Mutating a minibinder against a bacterial thioesterase domain

The target is a bacterial thioesterase domain-containing protein, and the binder is a helical miniprotein of 92 residues. Every structure here is a computer model, and every binding outcome is a prediction drawn from those models.

Target sequence: MSSPLGGRLEYDLQKIVEGWGGERQRPEALIVGFHTQGTLPPLYWCCQGRDELLPLVELMGVERPIYAMRSLSQLVKRPQRDNPALAARYVDEILQLQPEGPYYVGGFSEGGRIAHH

Starting binder: SEEERERAKAEIRRNIEKLRRLLAQVLRAGEDMPEEERRAYLEALILIKEALAALASKYPDDPEVRRLVEKGHRIVTRILQELAKKRRRRRR

Co-folded model of the target and the binder:
Amino acid sequence: MSSPLGGRLEYDLQKIVEGWGGERQRPEALIVGFHTQGTLPPLYWCCQGRDELLPLVELMGVERPIYAMRSLSQLVKRPQRDNPALAARYVDEILQLQPEGPYYVGGFSEGGRIAHH
Amino acid sequence: SEEERERAKAEIRRNIEKLRRLLAQVLRAGEDMPEEERRAYLEALILIKEALAALASKYPDDPEVRRLVEKGHRIVTRILQELAKKRRRRRR
């Protein structure tokens, strides 16, 4: 199945997040979840990798779900082309996880007001 | 404009300095950190990271911006790791 995100970038991201652990809604998902049984509003976190993510997950505790995704900054060779495509994919996955806002978001350039868009 | 770009870079550098000061505070803090203090450090870190991300998104191809953002991410990671260590020792 083709996607607006380039196939090589999509594959690389899938492999990166597979190494983070956590729960994926589908095998091809680029967002992974931790503490997904928690009842507090989820945090959507864009990060560089495991060394950042795992301490954050521990600090936030089991009551708040954390949905993590890979930051674009060091991965993307053509940021003007690939950044909008990856952002659109992340928005689509977030909407499947949480169809309506408000969204509690950290670590993104868009500032996380998806409910305001 | 080039003036806006240089102002953005200066603001990125100021935010990186804020991260350095935050790390120094966390490193000086005792092993038994009160939960409200831990929360305050985490909230400050989140705000600084969001500010850096917003500034960096304006100039995604600028090599200096990319280098500064990478430095910022390394300090963010270090702060999170140090905060998590304090919580884990307390639970023992």

The binder sits on the target through its second and third helices. On helix 2, Ile46 and Lys49 rest against target Trp45, and Lys49 forms a salt bridge with target Glu52. Helix 3 lays Thr77, Leu80, Leu83 and Ala84 along the target's helical stretch from Asp51 to Leu59, while binder Arg88 pairs with target Glu58. Each step mutates the baseline, meaning the best design so far.

Step 1. Problem: Suppose A53P, L80M and A84R were introduced into the binder. What would happen to its binding? Solution: It would probably weaken sharply. In the baseline, Ala53 meets target Ser109, Leu80 meets target Glu52 and Leu56, and Ala84 meets target Pro55 and Leu59. The variant cannot be placed reliably. Proline may disrupt helix 2, or arginine may crowd alanine's nonpolar site, but the effects cannot be separated.

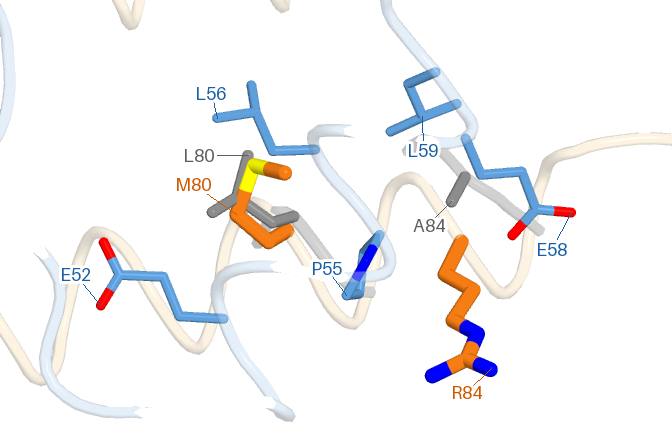
L80M and A84R near target Glu52, Pro55, Leu56 and Leu59, with old side chains gray, new ones orange and target residues blue. Only one of the repeated predictions is pictured each time, with dashes for its possible hydrogen bonds; the text goes by what most predictions agree on, which may be fewer bonds.

Step 2. Problem: Assess whether the A53E variant is likely to gain or lose affinity. Solution: Likely neither; affinity probably holds, and the baseline stays. This helix 2 position trades contact with target Ser109 for contact with Gly107 in the same loop. There appears to be room for glutamate, but no partner for its charge.

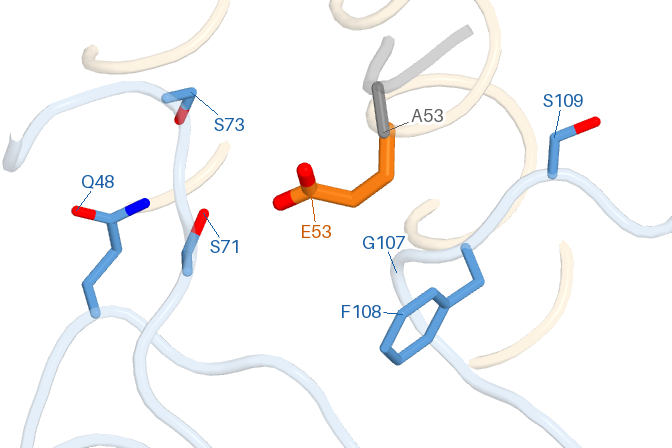
A53E beside target Gly107, Phe108 and Ser109.

Step 3. Problem: Is this binder improved by L83W? Solution: It appears not; predicted binding is about the same, so the baseline stands. Tryptophan on helix 3 lies against target Leu59, as leucine does. Binder Arg87 gains a hydrogen bond to that residue's backbone, while binder Arg38 and Ala84 lose touch with it. The larger ring seems merely to redistribute contacts.

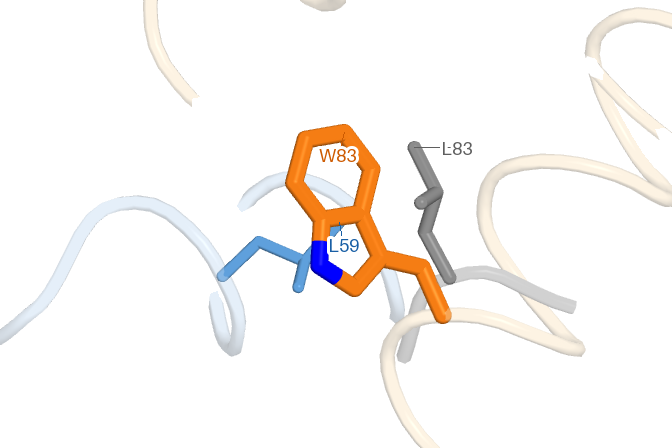
L83W next to target Leu59.

Step 4. Problem: Does the variant with L42D, D61E and R88E lose or gain affinity relative to the baseline? Solution: It is predicted to lose a great deal. Baseline Leu42 grazes target Leu56 and Met60, Asp61 hydrogen-bonds to target Gln80, and Arg88 pairs with target Glu58. No dependable binding arrangement emerges. A charge beside hydrophobic residues and a salt bridge turned repulsive are both plausible causes.

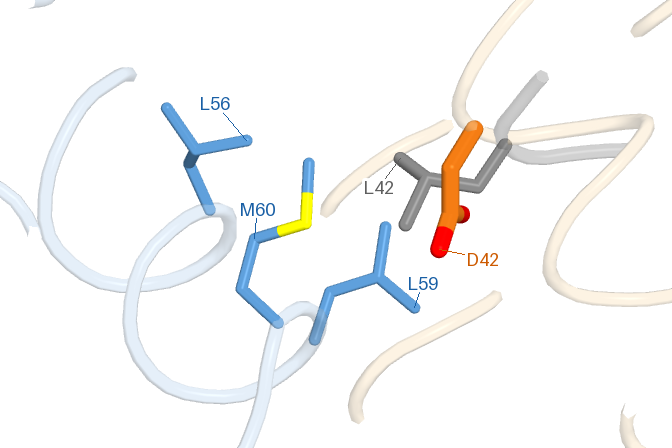
L42D near target Leu56, Leu59 and Met60.

Step 5. Problem: Is L42Q likely to strengthen binding? Solution: No, it is probably neutral, and it is not kept. Where leucine on helix 2 only skims target Leu56 and Met60, glutamine leans on target Leu59. Binder Arg87 gains a hydrogen bond to the Leu59 backbone, and binder Ala84 loses contact with Leu59. The site apparently tolerates a fairly long, uncharged polar side chain.

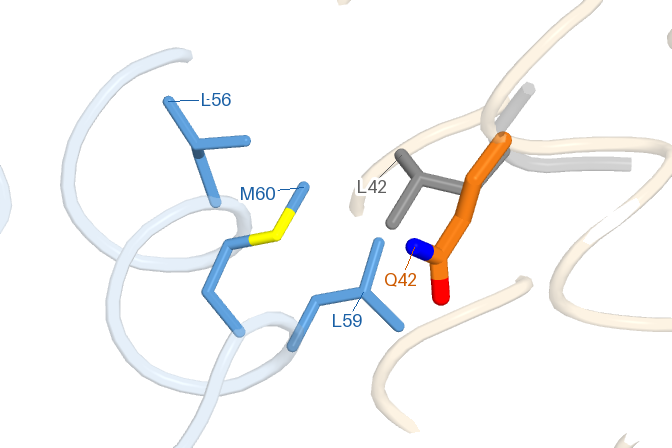
L42Q alongside target Leu56, Leu59 and Met60.

Step 6. Problem: Evaluate how A53N, A54S, D61Y and A84F affect this binder compared with the baseline. Solution: The variant probably underperforms by a wide margin. Baseline Ala53 and, faintly, Ala54 touch target Ser109, Asp61 bonds to target Gln80, and Ala84 rests on target Pro55 and Leu59. The variant's position is uncertain. Phenylalanine may be too bulky at 84, though asparagine and serine could also weaken helix 2.

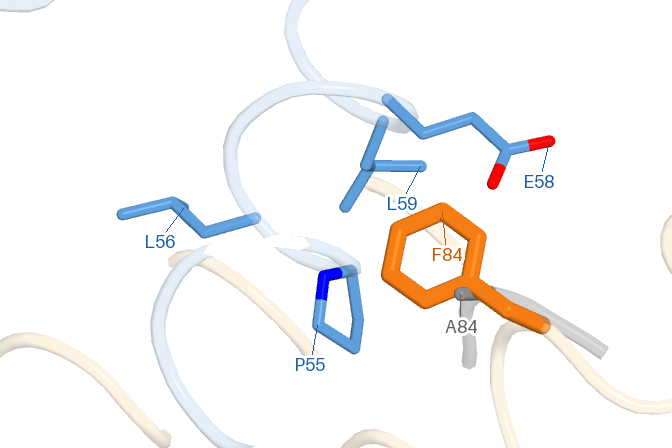
A84F near target Pro55, Leu56 and Leu59.

Step 7. Problem: Suppose E70Q, L80M, L83A and A84V were introduced. What would happen to binding? Solution: It would probably fall steeply. Binder Glu70 only brushes target Gln48 and Gln74, but the other mutations reshape the face of helix 3 that covers target Pro55, Leu56 and Leu59. No trustworthy complex results. The face stays nonpolar, so its shape may matter as well as its hydrophobicity.

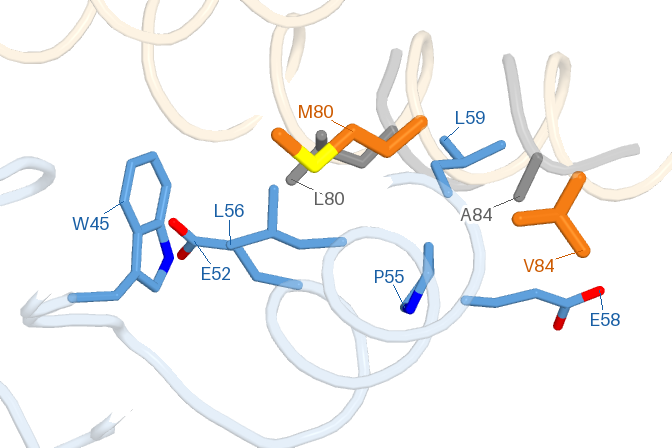
L80M and A84V facing target Glu52, Pro55, Leu56 and Leu59.

Step 8. Problem: Assess whether the variant with R38F, L42N, V76R and L83K is likely to gain or lose affinity. Solution: It is likely to lose heavily. Baseline Arg38 and Leu83 contact target Leu59, Leu42 lies near target Leu56 and Met60, and Val76 grazes target Glu52. The variant has no convincing placement. Asparagine and lysine may suit the hydrophobic patch poorly, but neither is tested alone.

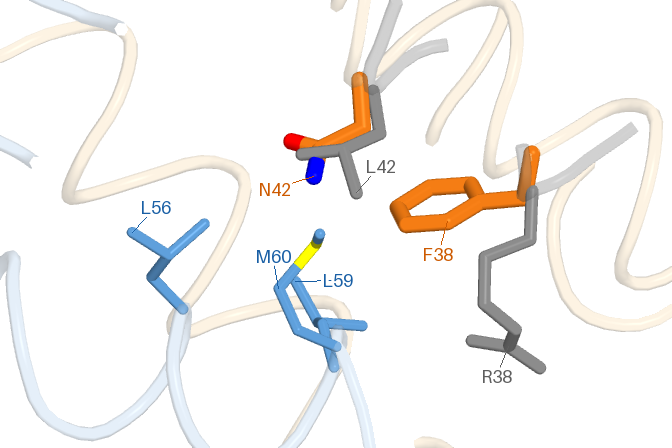
L42N and R38F near target Leu56, Leu59 and Met60, with the variant overlaid on the earlier design's pose.

Step 9. Problem: Is this binder improved by K49I, D61L, T77E and Q81L? Solution: It appears not; predicted binding is far worse. Baseline Lys49 pairs with target Glu52 and hydrogen-bonds to the backbone of target Cys46, neither of which an isoleucine side chain can do. Leu61 likewise cannot keep the bond to target Gln80, and Glu77 brings negative charge toward target Asp51 and Glu52. Gln81 has little contact to lose. With no reliable model of the variant, these causes remain inferences.

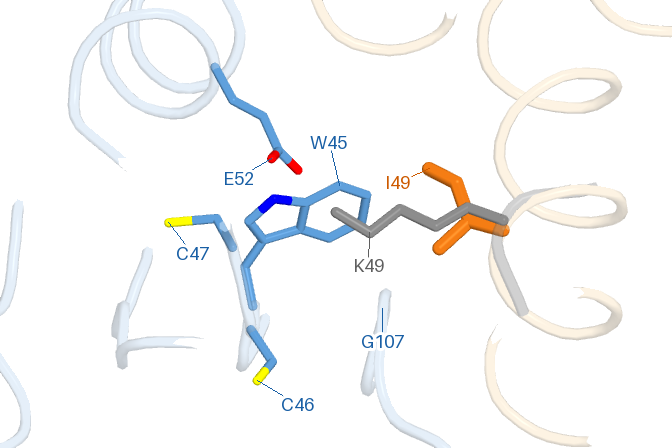
K49I near target Trp45, Cys46 and Glu52, with the variant superimposed on the earlier design's pose.

Step 10. Problem: Does the H73N variant lose or gain affinity relative to the baseline? Solution: It is predicted to gain, and it becomes the baseline. Histidine on helix 3 touches and hydrogen-bonds to target Gln48, whereas asparagine keeps only the touch. Meanwhile, binder Arg66 comes to rest on target Gln74. The smaller side chain may let the helix settle better, outweighing the lost bond.

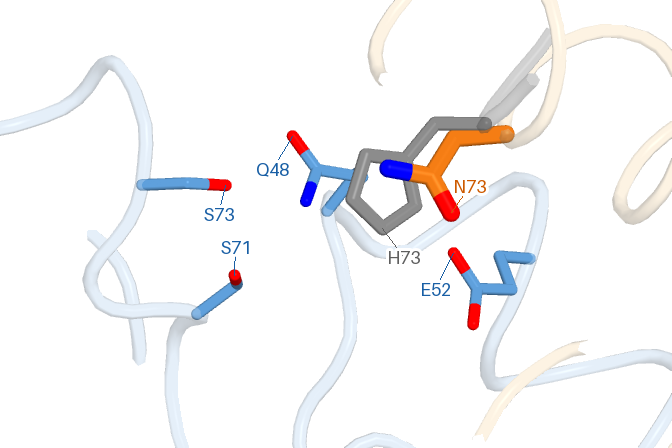
H73N beside target Gln48, Glu52 and Ser73.

Step 11. Problem: Are V69W, V76N, T77K and Q81R likely to strengthen binding? Solution: No, they probably weaken it greatly. Along helix 3, Val69 has no lasting target contact, Val76 and Gln81 have only slight ones, and Thr77 sits against target Asp51 and Glu52. Positive charges look well matched to those acids, yet the variant finds no reliable fit. Added bulk may be responsible.

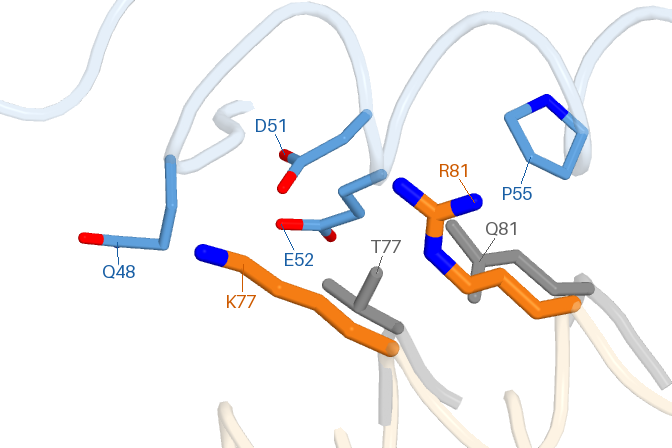
T77K and Q81R near target Asp51, Glu52 and Pro55.

Step 12. Problem: Evaluate how N15L, E70D and E82A affect this binder compared with the baseline. Solution: The variant probably outperforms it, and all three mutations carry forward. Glu70 simply touches target Gln74, while the shorter aspartate also hydrogen-bonds to it. Binder Gln81 gains a bond to the backbone of target Asp51, and binder Arg66 leaves Gln74. Positions 15 and 82 make no consistent target contact, but leucine and alanine may stabilize their helices, so the credit cannot be assigned.

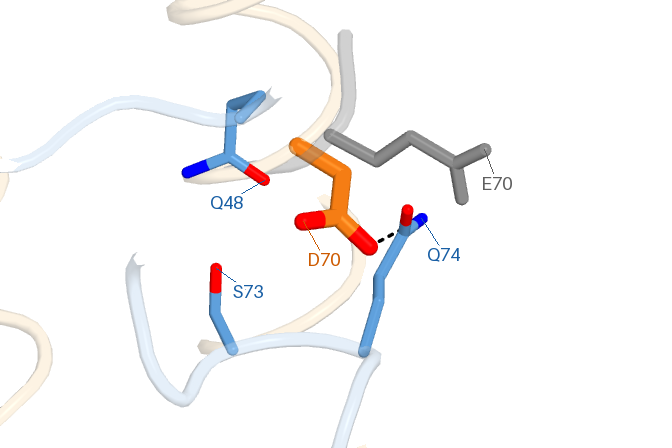
E70D near target Gln48, Ser73 and Gln74.

Step 13. Problem: Suppose L42S, E50R and A84T were introduced. What would happen to binding? Solution: It would probably weaken severely. In this baseline, Leu42 rests on target Leu59 and Met60, Glu50 skirts target Val105 to Gly107, and Ala84 meets target Pro55 and Leu59. The variant's placement is unreliable. Serine may be too short to cover the patch, while arginine or branched threonine may crowd the target.

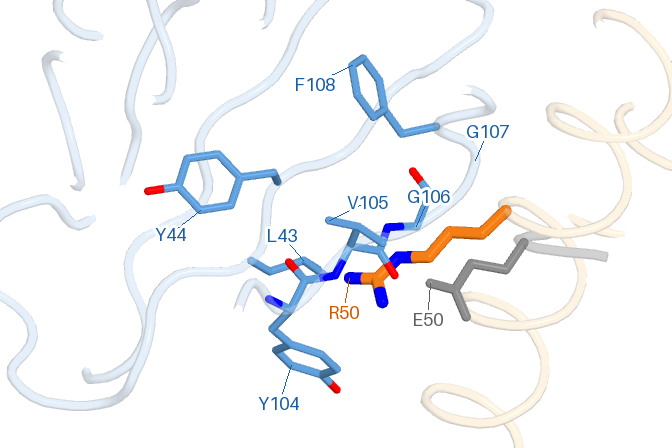
E50R near target Val105, Gly106 and Gly107, with the variant laid over the earlier design's pose.

Step 14. Problem: Assess whether the variant with E31D, E50G, P60V and R87K is likely to gain or lose affinity. Solution: It is likely to gain, and it becomes the baseline. Loop residue Val60 sits against target Pro79, which proline only grazes. Unlike the arginine it replaces, Lys87 reaches the target, touching Leu59 and hydrogen-bonding to the Glu58 backbone. Gly50 brushes target Phe108, position 31 remains out of contact, and binder Asp61 loses its hold on target Gln80. Better contact at both ends of the interface may explain the gain, though no mutation is isolated.

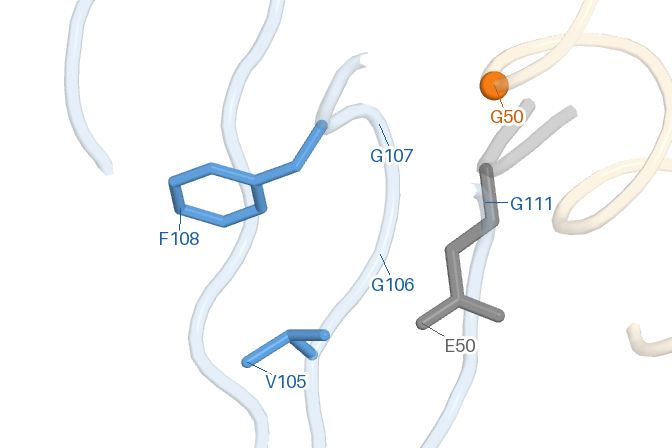
E50G beside target Val105, Gly106, Gly107 and Phe108.

Step 15. Problem: Is this binder improved by K49Y, A56Q and R88L? Solution: It appears not; predicted binding worsens greatly. Tyr49 keeps contact with target Trp45, adds target Gly107 and Phe108, and hydrogen-bonds to target Glu52, but that salt bridge is gone. Leu88 still touches target Glu58, also without the salt bridge. Gln56 makes only faint new contacts, and binder Asn73 leaves target Gln48. The extra contact seemingly cannot make up for the lost charge pairing.

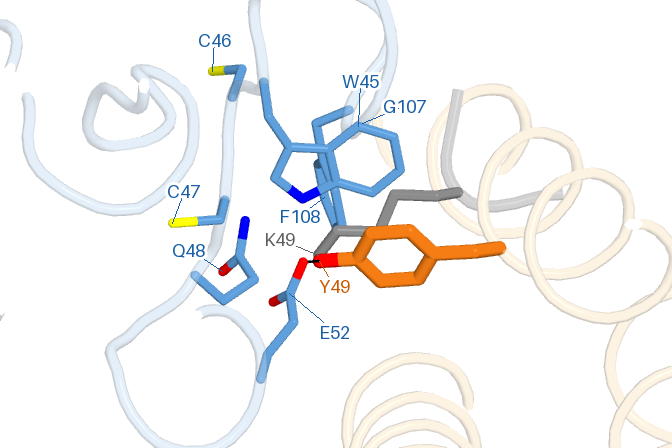
K49Y among target Trp45, Glu52, Gly107 and Phe108.

Step 16. Problem: Does the L55I variant lose or gain affinity relative to the baseline? Solution: Neither is predicted, so the baseline stays. This helix 2 position has no regular contact with the target as either leucine or isoleucine, and such a conservative swap presumably leaves the fold intact.

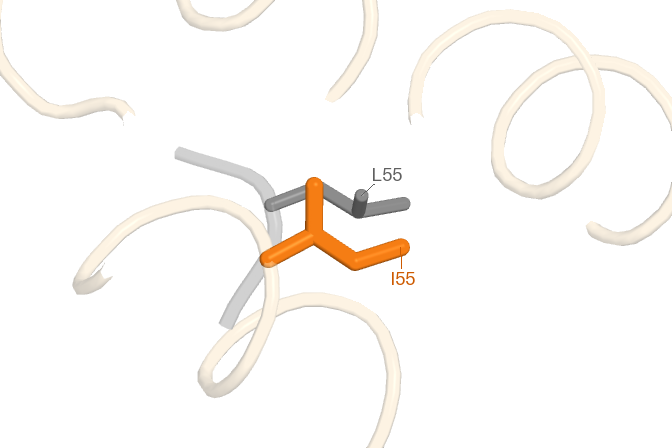
L55I, with no target residue close enough to be drawn.

Step 17. Problem: Is T77Y likely to strengthen binding? Solution: No, it probably weakens it a great deal. Tyrosine touches target Asp51, as threonine does. Binder Leu42 gains contact with target Met60, while binder Lys87 loses target Leu59. These small shifts hardly explain so large a drop. The ring may be too big for the site, which would also fit the larger glutamate and lysine in steps 9 and 11.

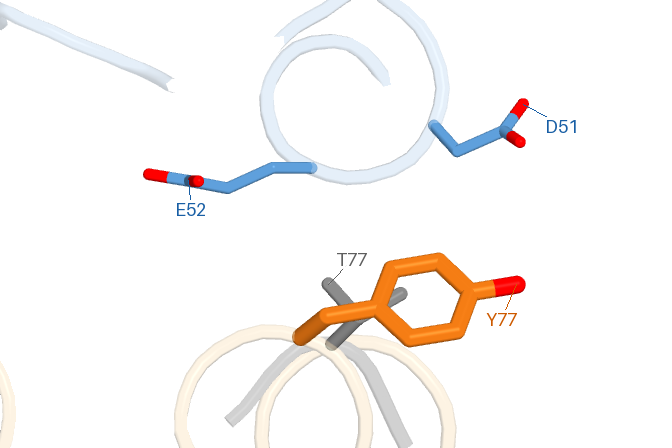
T77Y next to target Asp51 and Glu52.

The best design overall comes from step 14 and carries N15L, E31D, E50G, P60V, E70D, H73N, E82A and R87K. It is predicted to bind far better than the starting design, and its interface is modelled with confidence.

Final binder: SEEERERAKAEIRRLIEKLRRLLAQVLRAGDDMPEEERRAYLEALILIKGALAALASKYVDDPEVRRLVDKGNRIVTRILQALAKKKRRRRR

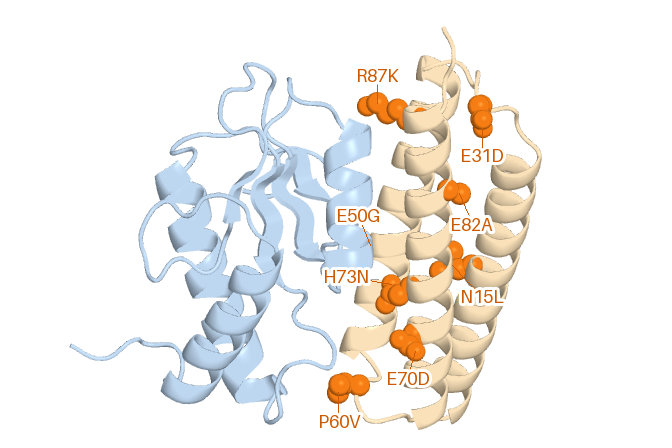
The whole final complex, with the target pale blue, the binder pale orange and side chains that differ from the start as orange spheres.

The predictions favor a binder that covers target Pro55, Leu56 and Leu59 with leucine at 80, a large nonpolar residue at 83 and a small alanine at 84, supported by Arg38 and by leucine or glutamine at 42. They also favor Ile46 against target Trp45, and positive charges at 49 and 88 to pair with target Glu52 and Glu58.

Around this core, the models prefer compact Thr77 by target Asp51 and Asn73 by target Gln48. Val60 on target Pro79 and Lys87 by target Glu58 and Leu59 arrive with a predicted gain, as does Asp70, although Arg66 is the residue contacting target Gln74 in the final model.

The clearest thing to avoid is a bulky ring at 77. Enlarging Ala84, replacing Leu80, putting short polar residues at 42 and removing either salt bridge also look unfavorable, though that evidence comes only from combined mutations.